Antibody Fv variants against an anti-sigma factor antagonist

The surface this Fv covers is made of helices and an adjoining loop, with nonpolar side chains and two exposed glycines lying among acidic and basic residues. It belongs to an anti-sigma factor antagonist from Pseudomonadota, and the sequence shown may be one domain of the protein. All structures and binding outcomes here are computer predictions, with nothing measured at the bench.

Target sequence: MNALSIGQTRAGNVCIVTLTGRIDSTSASDVMAELTRLISSGEKSILVDLGAVLYLTSAAFRALLVATNEAERRAAKLALCNLAGHVRELFEMGGLLDVFAIHNSRDEALKQLAGPHA

Starting Fv: VH: EVQLLESGGGLVQPGGSLRLSCAASGFTFSSYNMSWVRQAPGKGLEWVSSIMKDGDRTYYADSVKGRFTISRDNSKNTLYLQMNSLRAEDTAVYYCARHAKRRNSYDGPMDVWGQGTTVTVSS VL: QAVLTQPASLSASPGASASLTCTLRSGIDVDLDWIYWYQQKPGSPPQYLLRYFSDSNKQQGSGVPSRFSGSKDASANAGILLISGLQSEDEADYYCMILNQNAYVFGGGTKLTVL

This is the structural model for those sequences.
Amino acid sequence: MNALSIGQTRAGNVCIVTLTGRIDSTSASDVMAELTRLISSGEKSILVDLGAVLYLTSAAFRALLVATNEAERRAAKLALCNLAGHVRELFEMGGLLDVFAIHNSRDEALKQLAGPHA
Amino acid sequence: EVQLLESGGGLVQPGGSLRLSCAASGFTFSSYNMSWVRQAPGKGLEWVSSIMKDGDRTYYADSVKGRFTISRDNSKNTLYLQMNSLRAEDTAVYYCARHAKRRNSYDGPMDVWGQGTTVTVSS
Amino acid sequence: QAVLTQPASLSASPGASASLTCTLRSGIDVDLDWIYWYQQKPGSPPQYLLRYFSDSNKQQGSGVPSRFSGSKDASANAGILLISGLQSEDEADYYCMILNQNAYVFGGGTKLTVL
């Protein structure tokens, strides 16, 4: 119940990473490593689905920020989706909603990530 | 022209009460989050309290929690600060400040400030 | 332990640059915070200058000259306000601010003197 699960699926050119459970300091490094690996392997469109995340630490935000910065460096797109409830409030209170590319739903995110030159 | 004008400051004894008002004009007051910030003579800025545009969510500095109440009347374009159980350390200029409109639900910077009203708490 | 620490004063010559630091307390990560900067001249209320999160996420206040800019020094856990091409009207008190756990927190302020 508390352990983080990292799932991966694909929709066209978009790699979808689904995070489920709690992201504490230990599991945040696993998130960072997985996202960084995907970017380094050449993925150009990555969607992180947070809809099943129960809890985030500051380490989790840092992991997401590091991955976002790496994507920018590699001319890849990284977006988040399905921020709801307490998780969305955490992003709001930190002013982080403006820092990330965030979409209300997976479908909206996929539409944006598949833009004209995606 | 966007303006904020504070009033209600004055001299009060310890343990007394004051109510500050901030009249807003030149913008849609009900669309903006608001704050009170104070500055003791010769000292720096200290955030006192904030109220969200809907009036339901309020936040207070620990130093004033339980003694001060922030409120707003959107129909009158007015922000209030009810200050009870005043202490000497509450002596300051009190500024009314507007937060820039939120795009993604985080508070923006305090982009418009009033000129302040002086509160002196002294025997 | 103060949440934000700023040096009490700083002096610099006209035309030079001034670098004003705002150090966050241990346990608060500068990389995860927006750093807000305000200027206050004697007898006047504060004025918003800018906010900085990263080079990709920053915002200049309306009418604030581009010679004012923000940055961060992560190794020092500090926000930085850089003022280039100093002018006499830049002499003022400068405050940093963050949002921490639903509370706005100001630094103690730096008095910048332009000599």

Numbering runs sequentially along each chain, and binder residues are marked VH or VL. The starting Fv relies mostly on VL. In CDR-L1, VL Asp29 forms a salt bridge with target Arg62, VL Leu32 lies against target Ser58 and Arg62, and VL Trp34 meets target Gly95 and Val99. In CDR-L2, VL Phe53 contacts target Leu65, Leu96 and Val99, and VL Asn57 also reaches that valine. VL Asn102 in CDR-L3 rests on target Met93, and VH Asn104 in CDR-H3 on target Leu97. Each design is built on and compared with the current lead, initially this Fv.

1. Changing VL phenylalanine 53 to tryptophan lowers predicted affinity. The phenyl ring sits against target Leu65, Leu96 and Val99, a hydrophobic patch where a helix meets the loop. The larger indole may fit there less well, but the model cannot place this variant reliably, so that remains an inference.

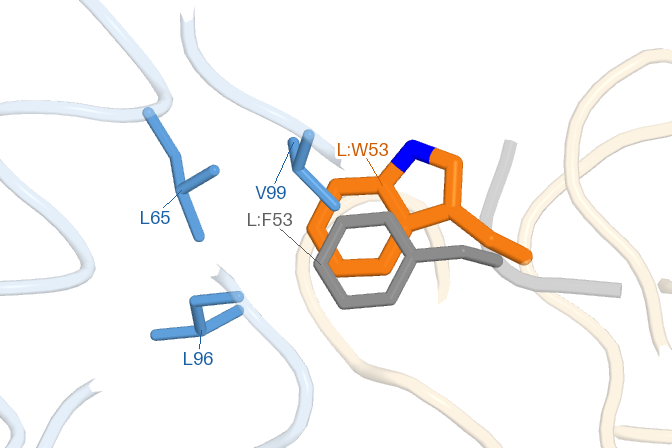
VL phenylalanine 53 to tryptophan, with the old side chain in gray, the new one in orange and target Leu65, Leu96 and Val99 in blue. Dashes in these pictures mark polar contacts in a single prediction; the description keeps to bonds found in a majority of the models.

2. VL phenylalanine 53 to leucine gives a poorer predicted binder. Leucine is still hydrophobic, but it is shorter and lacks a flat ring, so it may struggle to span the same patch. The modelled complex is too uncertain to show which contacts survive.

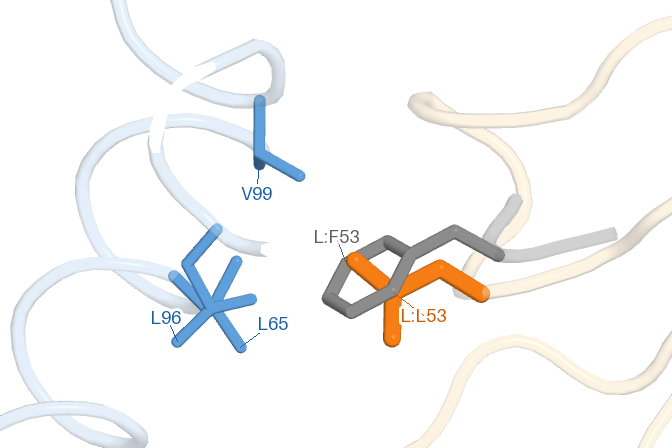
VL phenylalanine 53 to leucine, beside target Leu65, Leu96 and Val99.

3. For VL asparagine 57 to glutamate, the predicted effect is negative. The neutral amide lies against target Val99, whereas the glutamate variant has no dependable binding geometry. One plausible cost is bringing a negative charge close to the neighbouring target Asp98.

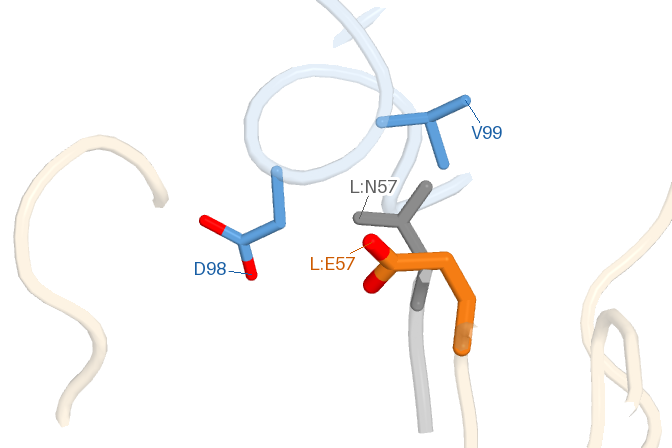
VL asparagine 57 to glutamate, with target Asp98 and Val99.

4. With VH serine 105 to tyrosine, predicted affinity is lower. This CDR-H3 serine only grazes target Glu92. A bulky phenol could be hard to accommodate in this lead, although the variant's placement is too doubtful to identify a clash.

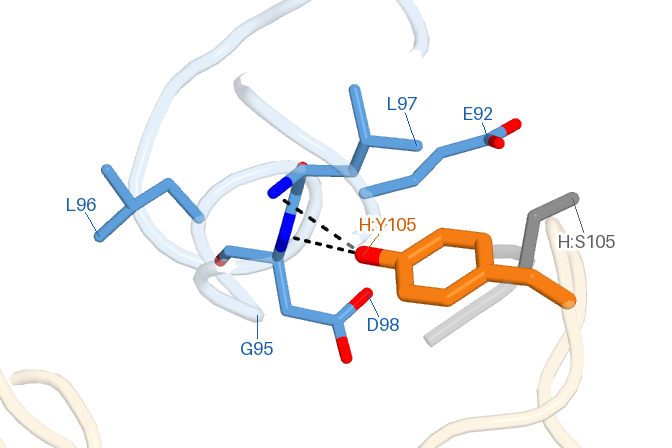
VH serine 105 to tyrosine, near target Glu92, Gly95, Leu96, Leu97 and Asp98.

5. VH serine 105 to phenylalanine also has a negative predicted effect. No trustworthy complex emerges to show what replaces the serine's light touch on target Glu92. Since phenylalanine and tyrosine both fall behind, the tyrosine hydroxyl is unlikely to be the sole problem, and their shared ring is the likelier cause.

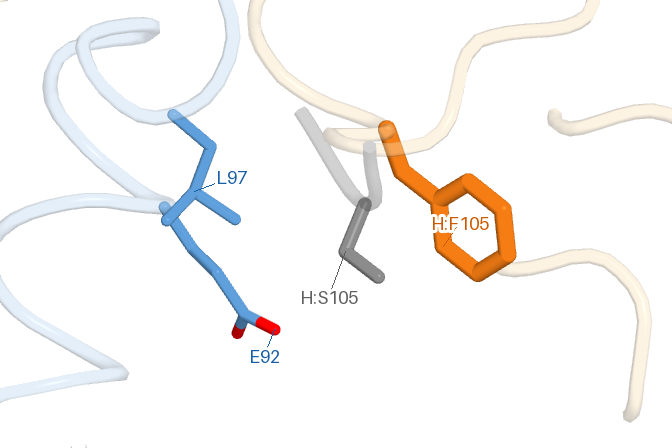
VH serine 105 to phenylalanine, overlaid on the lead's pose with target Glu92 and Leu97.

6. The design with VL phenylalanine 53 to lysine is a poorer predicted binder. A flexible, charged side chain replaces the ring that covered target Leu65, Leu96 and Val99. Its position is unresolved, but those nonpolar side chains would offer little compensation for stripping water from an ammonium group.

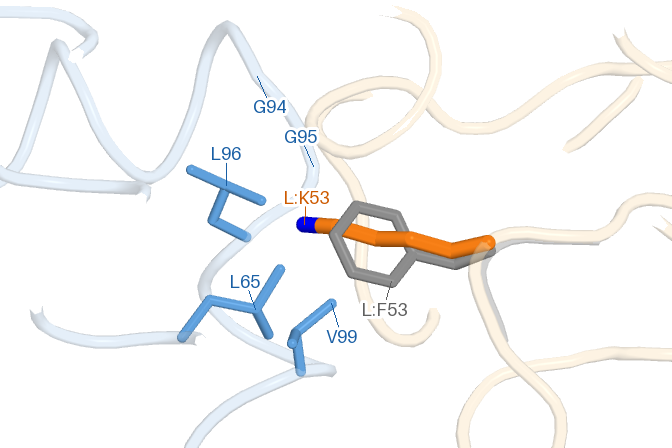
VL phenylalanine 53 to lysine, overlaid on the lead's pose with target Leu65, Gly94, Gly95, Leu96 and Val99.

7. Predicted affinity falls with VL tryptophan 34 to phenylalanine. The indole lies against target Gly95 and Val99 and donates a hydrogen bond to the glycine's backbone. Phenylalanine is aromatic too, but its side chain has no donor. That could explain the loss, though the new contacts cannot be read with confidence.

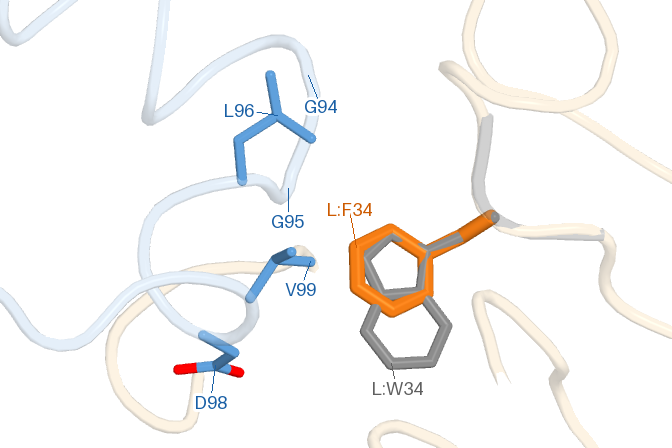
VL tryptophan 34 to phenylalanine, superimposed on the lead's pose with target Gly94, Gly95, Leu96, Asp98 and Val99.

8. VL tryptophan 34 to serine is negative in its predicted effect. Serine can form hydrogen bonds, but it is probably too short to reach the target Gly95 backbone or cover target Val99. The model settles on no reliable arrangement. Taken together, the two substitutions suggest that tryptophan is useful for both its broad surface and its donor.

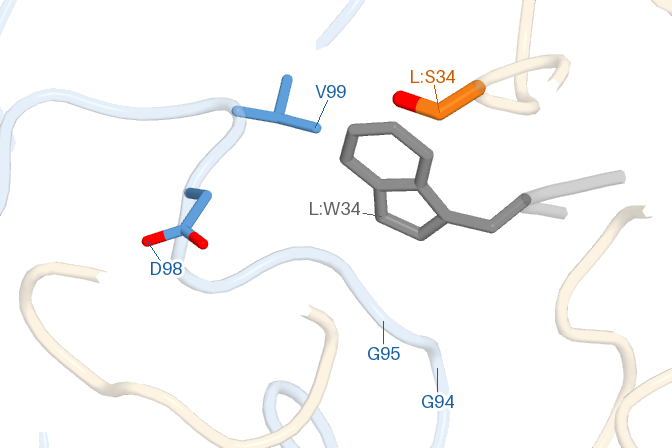
VL tryptophan 34 to serine, with target Gly94, Gly95, Asp98 and Val99.

9. Substituting VL leucine 32 to tyrosine yields lower predicted affinity. Leucine nestles against target Ser58 and Arg62 on a helix, where a longer, more rigid side chain may be awkward. There are no credible new contacts to test that idea against. The starting Fv remains the current lead.

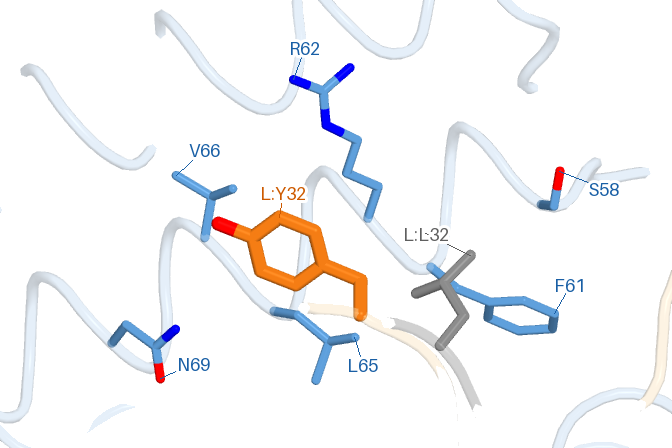
VL leucine 32 to tyrosine, alongside target Ser58, Phe61, Arg62, Leu65, Val66 and Asn69.

10. VL asparagine 102 to tyrosine makes a far better predicted binder. Where asparagine rested only on target Met93, tyrosine lies against both Glu92 and Met93 of the target and hydrogen-bonds to the glutamate. Neighbouring VL Gln101 also comes into contact with the methionine. A ring with a polar tip seems well suited to this helix end, where nonpolar and acidic side chains sit together. This design becomes the current lead.

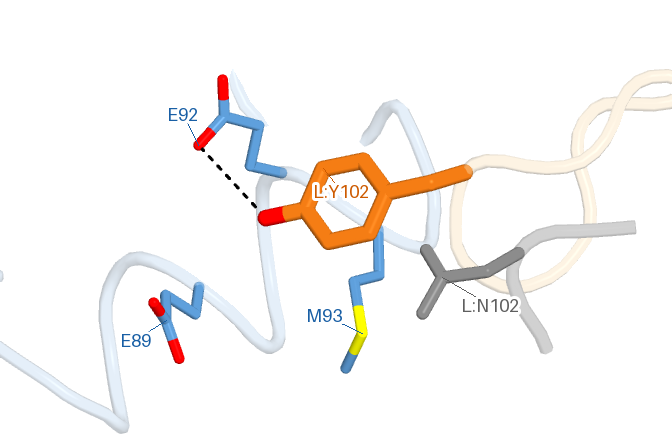
VL asparagine 102 to tyrosine, with target Glu89, Glu92 and Met93.

11. On the new lead, VL phenylalanine 53 to methionine gives much lower predicted affinity. The ring's fit against target Leu65, Leu96 and Val99 gives way to a complex that cannot be modelled with assurance. Methionine is nonpolar but flexible, which suggests that shape matters here as well as hydrophobicity.

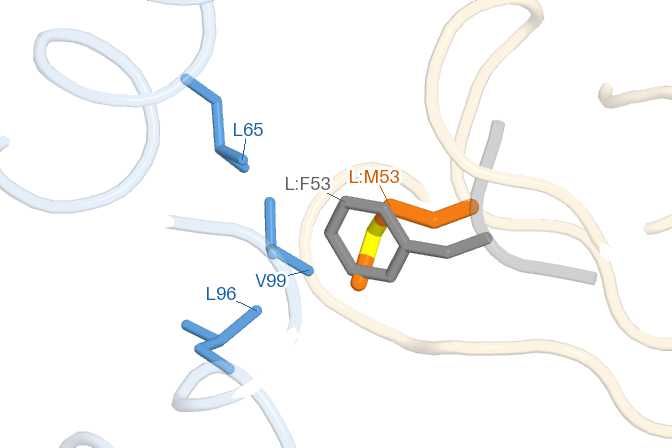
VL phenylalanine 53 to methionine, beside target Leu65, Leu96 and Val99.

12. VL phenylalanine 53 to leucine, now alongside VL Tyr102, has a negative predicted effect. This time the contacts can be read: leucine keeps target Val99 but loses target Leu65 and Leu96. That supports the idea that the shorter side chain cannot bridge from the loop to the helix.

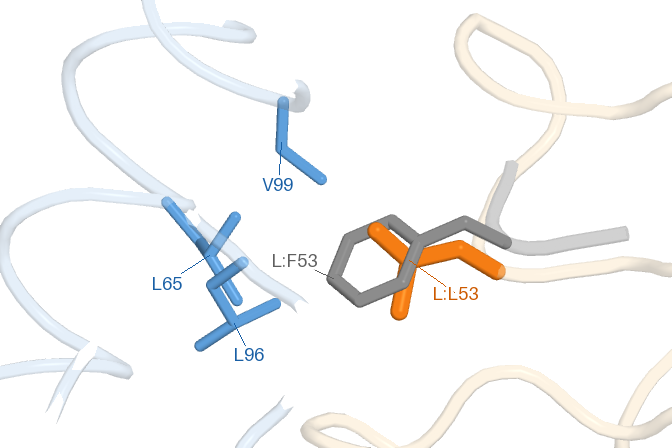
VL phenylalanine 53 to leucine, shown with target Leu65, Leu96 and Val99.

13. Predicted affinity is higher with VL aspartate 33 to lysine. The CDR-L1 aspartate has no persistent contact with the target, and lysine only brushes target Gly94, so direct contacts explain little. The charge reversal may suit a region that includes target Glu92 and Asp98. The substitution joins VL Tyr102 in the current lead.

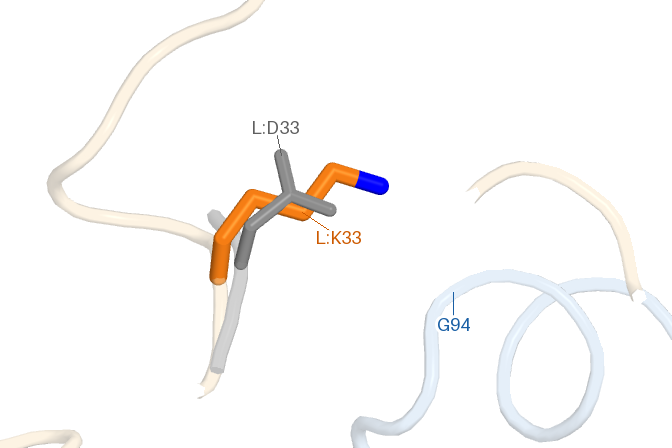
VL aspartate 33 to lysine, near target Gly94.

14. The predicted effect of VL asparagine 57 to lysine is positive. In this lead, asparagine only skims target Asp98 and Val99, while lysine settles against the valine. The partners of target Asp98 also change: VL Trp34 now contacts and hydrogen-bonds to it, and framework residue VL Arg51 forms a salt bridge with it as the one from VH Arg102 is lost. Given the earlier result with glutamate, positive charge appears to suit this position, though the rearrangement may contribute too. The lysine is carried forward.

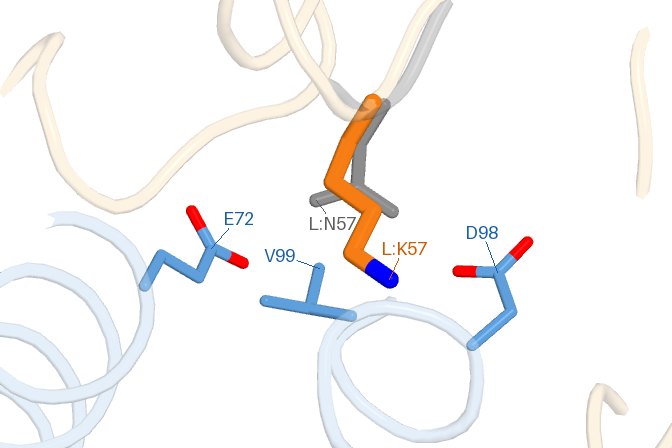
VL asparagine 57 to lysine, with target Glu72, Asp98 and Val99.

15. VL phenylalanine 53 to lysine turns this lead into a much poorer predicted binder. The ring on target Leu65, Leu96 and Val99 is gone, and the variant has no convincing docked position. Lysine helps the predictions at VL positions 33 and 57, but here it would face a nonpolar patch, so the value of positive charge seems to depend on location.

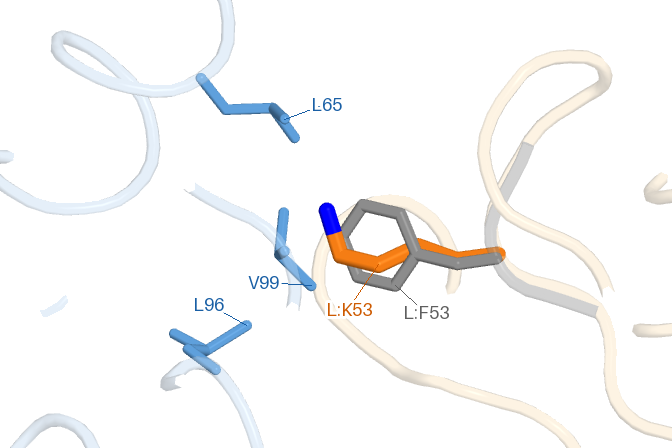
VL phenylalanine 53 to lysine, superimposed on the lead's pose with target Leu65, Leu96 and Val99.

16. VH serine 105 to histidine together with VH aspartate 107 to serine raises predicted affinity. VH Ser105 by now contacts target Asp98, and histidine keeps that contact while adding target Leu97. VH residue 107 makes only glancing contact with target Gly95 before and after. Elsewhere, VH Arg102 regains its salt bridge to target Asp98 and VH Tyr106 gains a backbone hydrogen bond with target Glu92, although VH Arg57 moves near target Arg88, a potentially repulsive pairing. Histidine is smaller and more polar than phenylalanine or tyrosine, and removing an aspartate may help near acidic target residues. Neither substitution is tested alone, so the credit cannot be divided, and both enter the current lead.

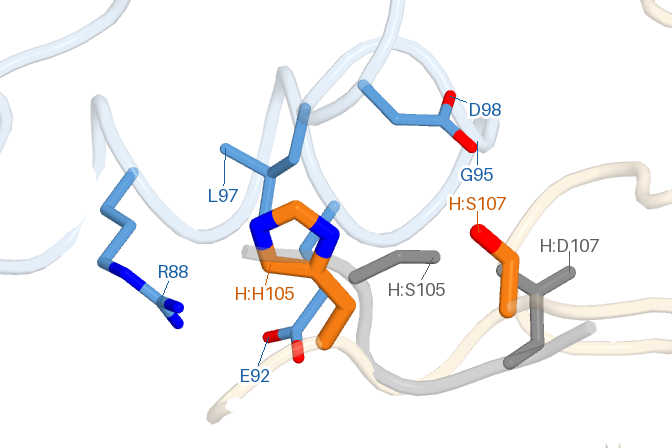
VH serine 105 to histidine and VH aspartate 107 to serine, with target Arg88, Glu92, Gly95, Leu97 and Asp98.

17. With VL phenylalanine 53 to tryptophan on this lead, predicted affinity is far lower. Tryptophan still contacts target Leu65, Leu96 and Val99, so the local contacts do not explain the drop. Farther away, the backbone hydrogen bond between VH Tyr106 and target Glu92 disappears, as does the close approach of VH Arg57 to target Arg88. The larger ring may shift how the whole Fv sits, and the lead keeps phenylalanine.

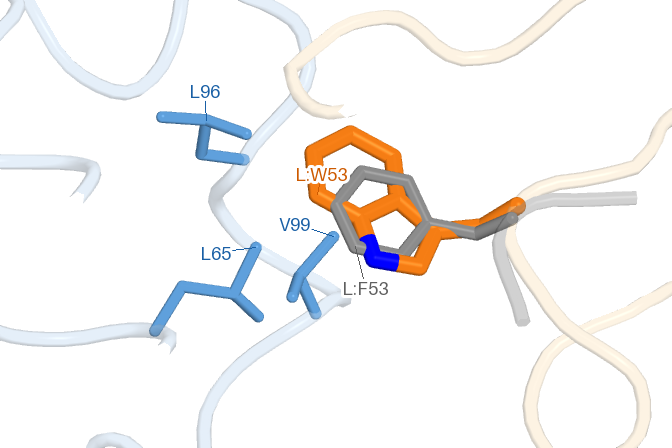
VL phenylalanine 53 to tryptophan, against target Leu65, Leu96 and Val99.

The best overall is design 16, a far better predicted binder than the starting Fv, with a confidently modelled interface. Its substituted residues are VL Lys33, VL Lys57, VL Tyr102, VH His105 and VH Ser107.

Final Fv: VH: EVQLLESGGGLVQPGGSLRLSCAASGFTFSSYNMSWVRQAPGKGLEWVSSIMKDGDRTYYADSVKGRFTISRDNSKNTLYLQMNSLRAEDTAVYYCARHAKRRNHYSGPMDVWGQGTTVTVSS VL: QAVLTQPASLSASPGASASLTCTLRSGIDVDLKWIYWYQQKPGSPPQYLLRYFSDSKKQQGSGVPSRFSGSKDASANAGILLISGLQSEDEADYYCMILNQYAYVFGGGTKLTVL

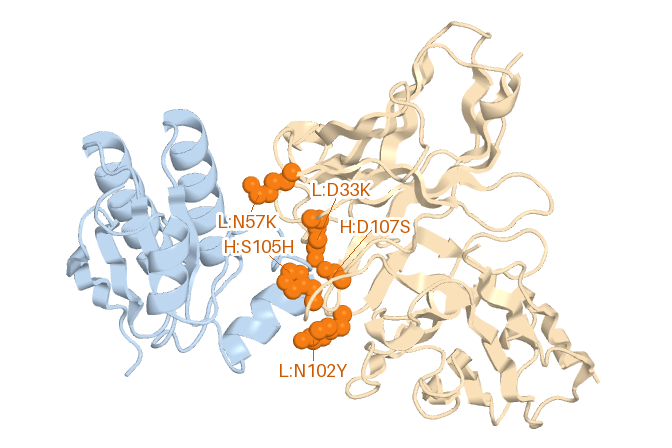
The whole final complex, with the target in pale blue, the binder in pale orange and side chains that differ from the start as orange spheres.

Against this target, the predictions favor aromatic side chains closely matched to their sites. VL Phe53 spans target Leu65, Leu96 and Val99, and it outranks every larger, smaller, more flexible or charged replacement tried. VL Trp34 covers target Asp98 and Val99 while hydrogen-bonding to the loop. VL Tyr102, which brings the largest predicted gain, lies over target Glu92 and Met93. In the final model, it and VL Gln101 make backbone hydrogen bonds with that methionine.

Around these rings, the predictions favor charges that complement the nearby surface. In the final model, VL Lys57 pairs with target Glu72, VL Arg51 and VH Arg102 with target Asp98, and VH Arg57 with target Glu92. Acidic residues have their place opposite target Arg62, which VL Asp29 and VL Asp31 engage. Lysine is preferred to aspartate at VL position 33, and VH His105 and VH Ser107 are supported as a pair.

The predictions argue against glutamate at VL position 57 and against replacing VL Phe53 or VL Trp34. They also discourage added bulk in the form of tyrosine at VL position 32, or phenylalanine or tyrosine at VH position 105, at least in the starting Fv.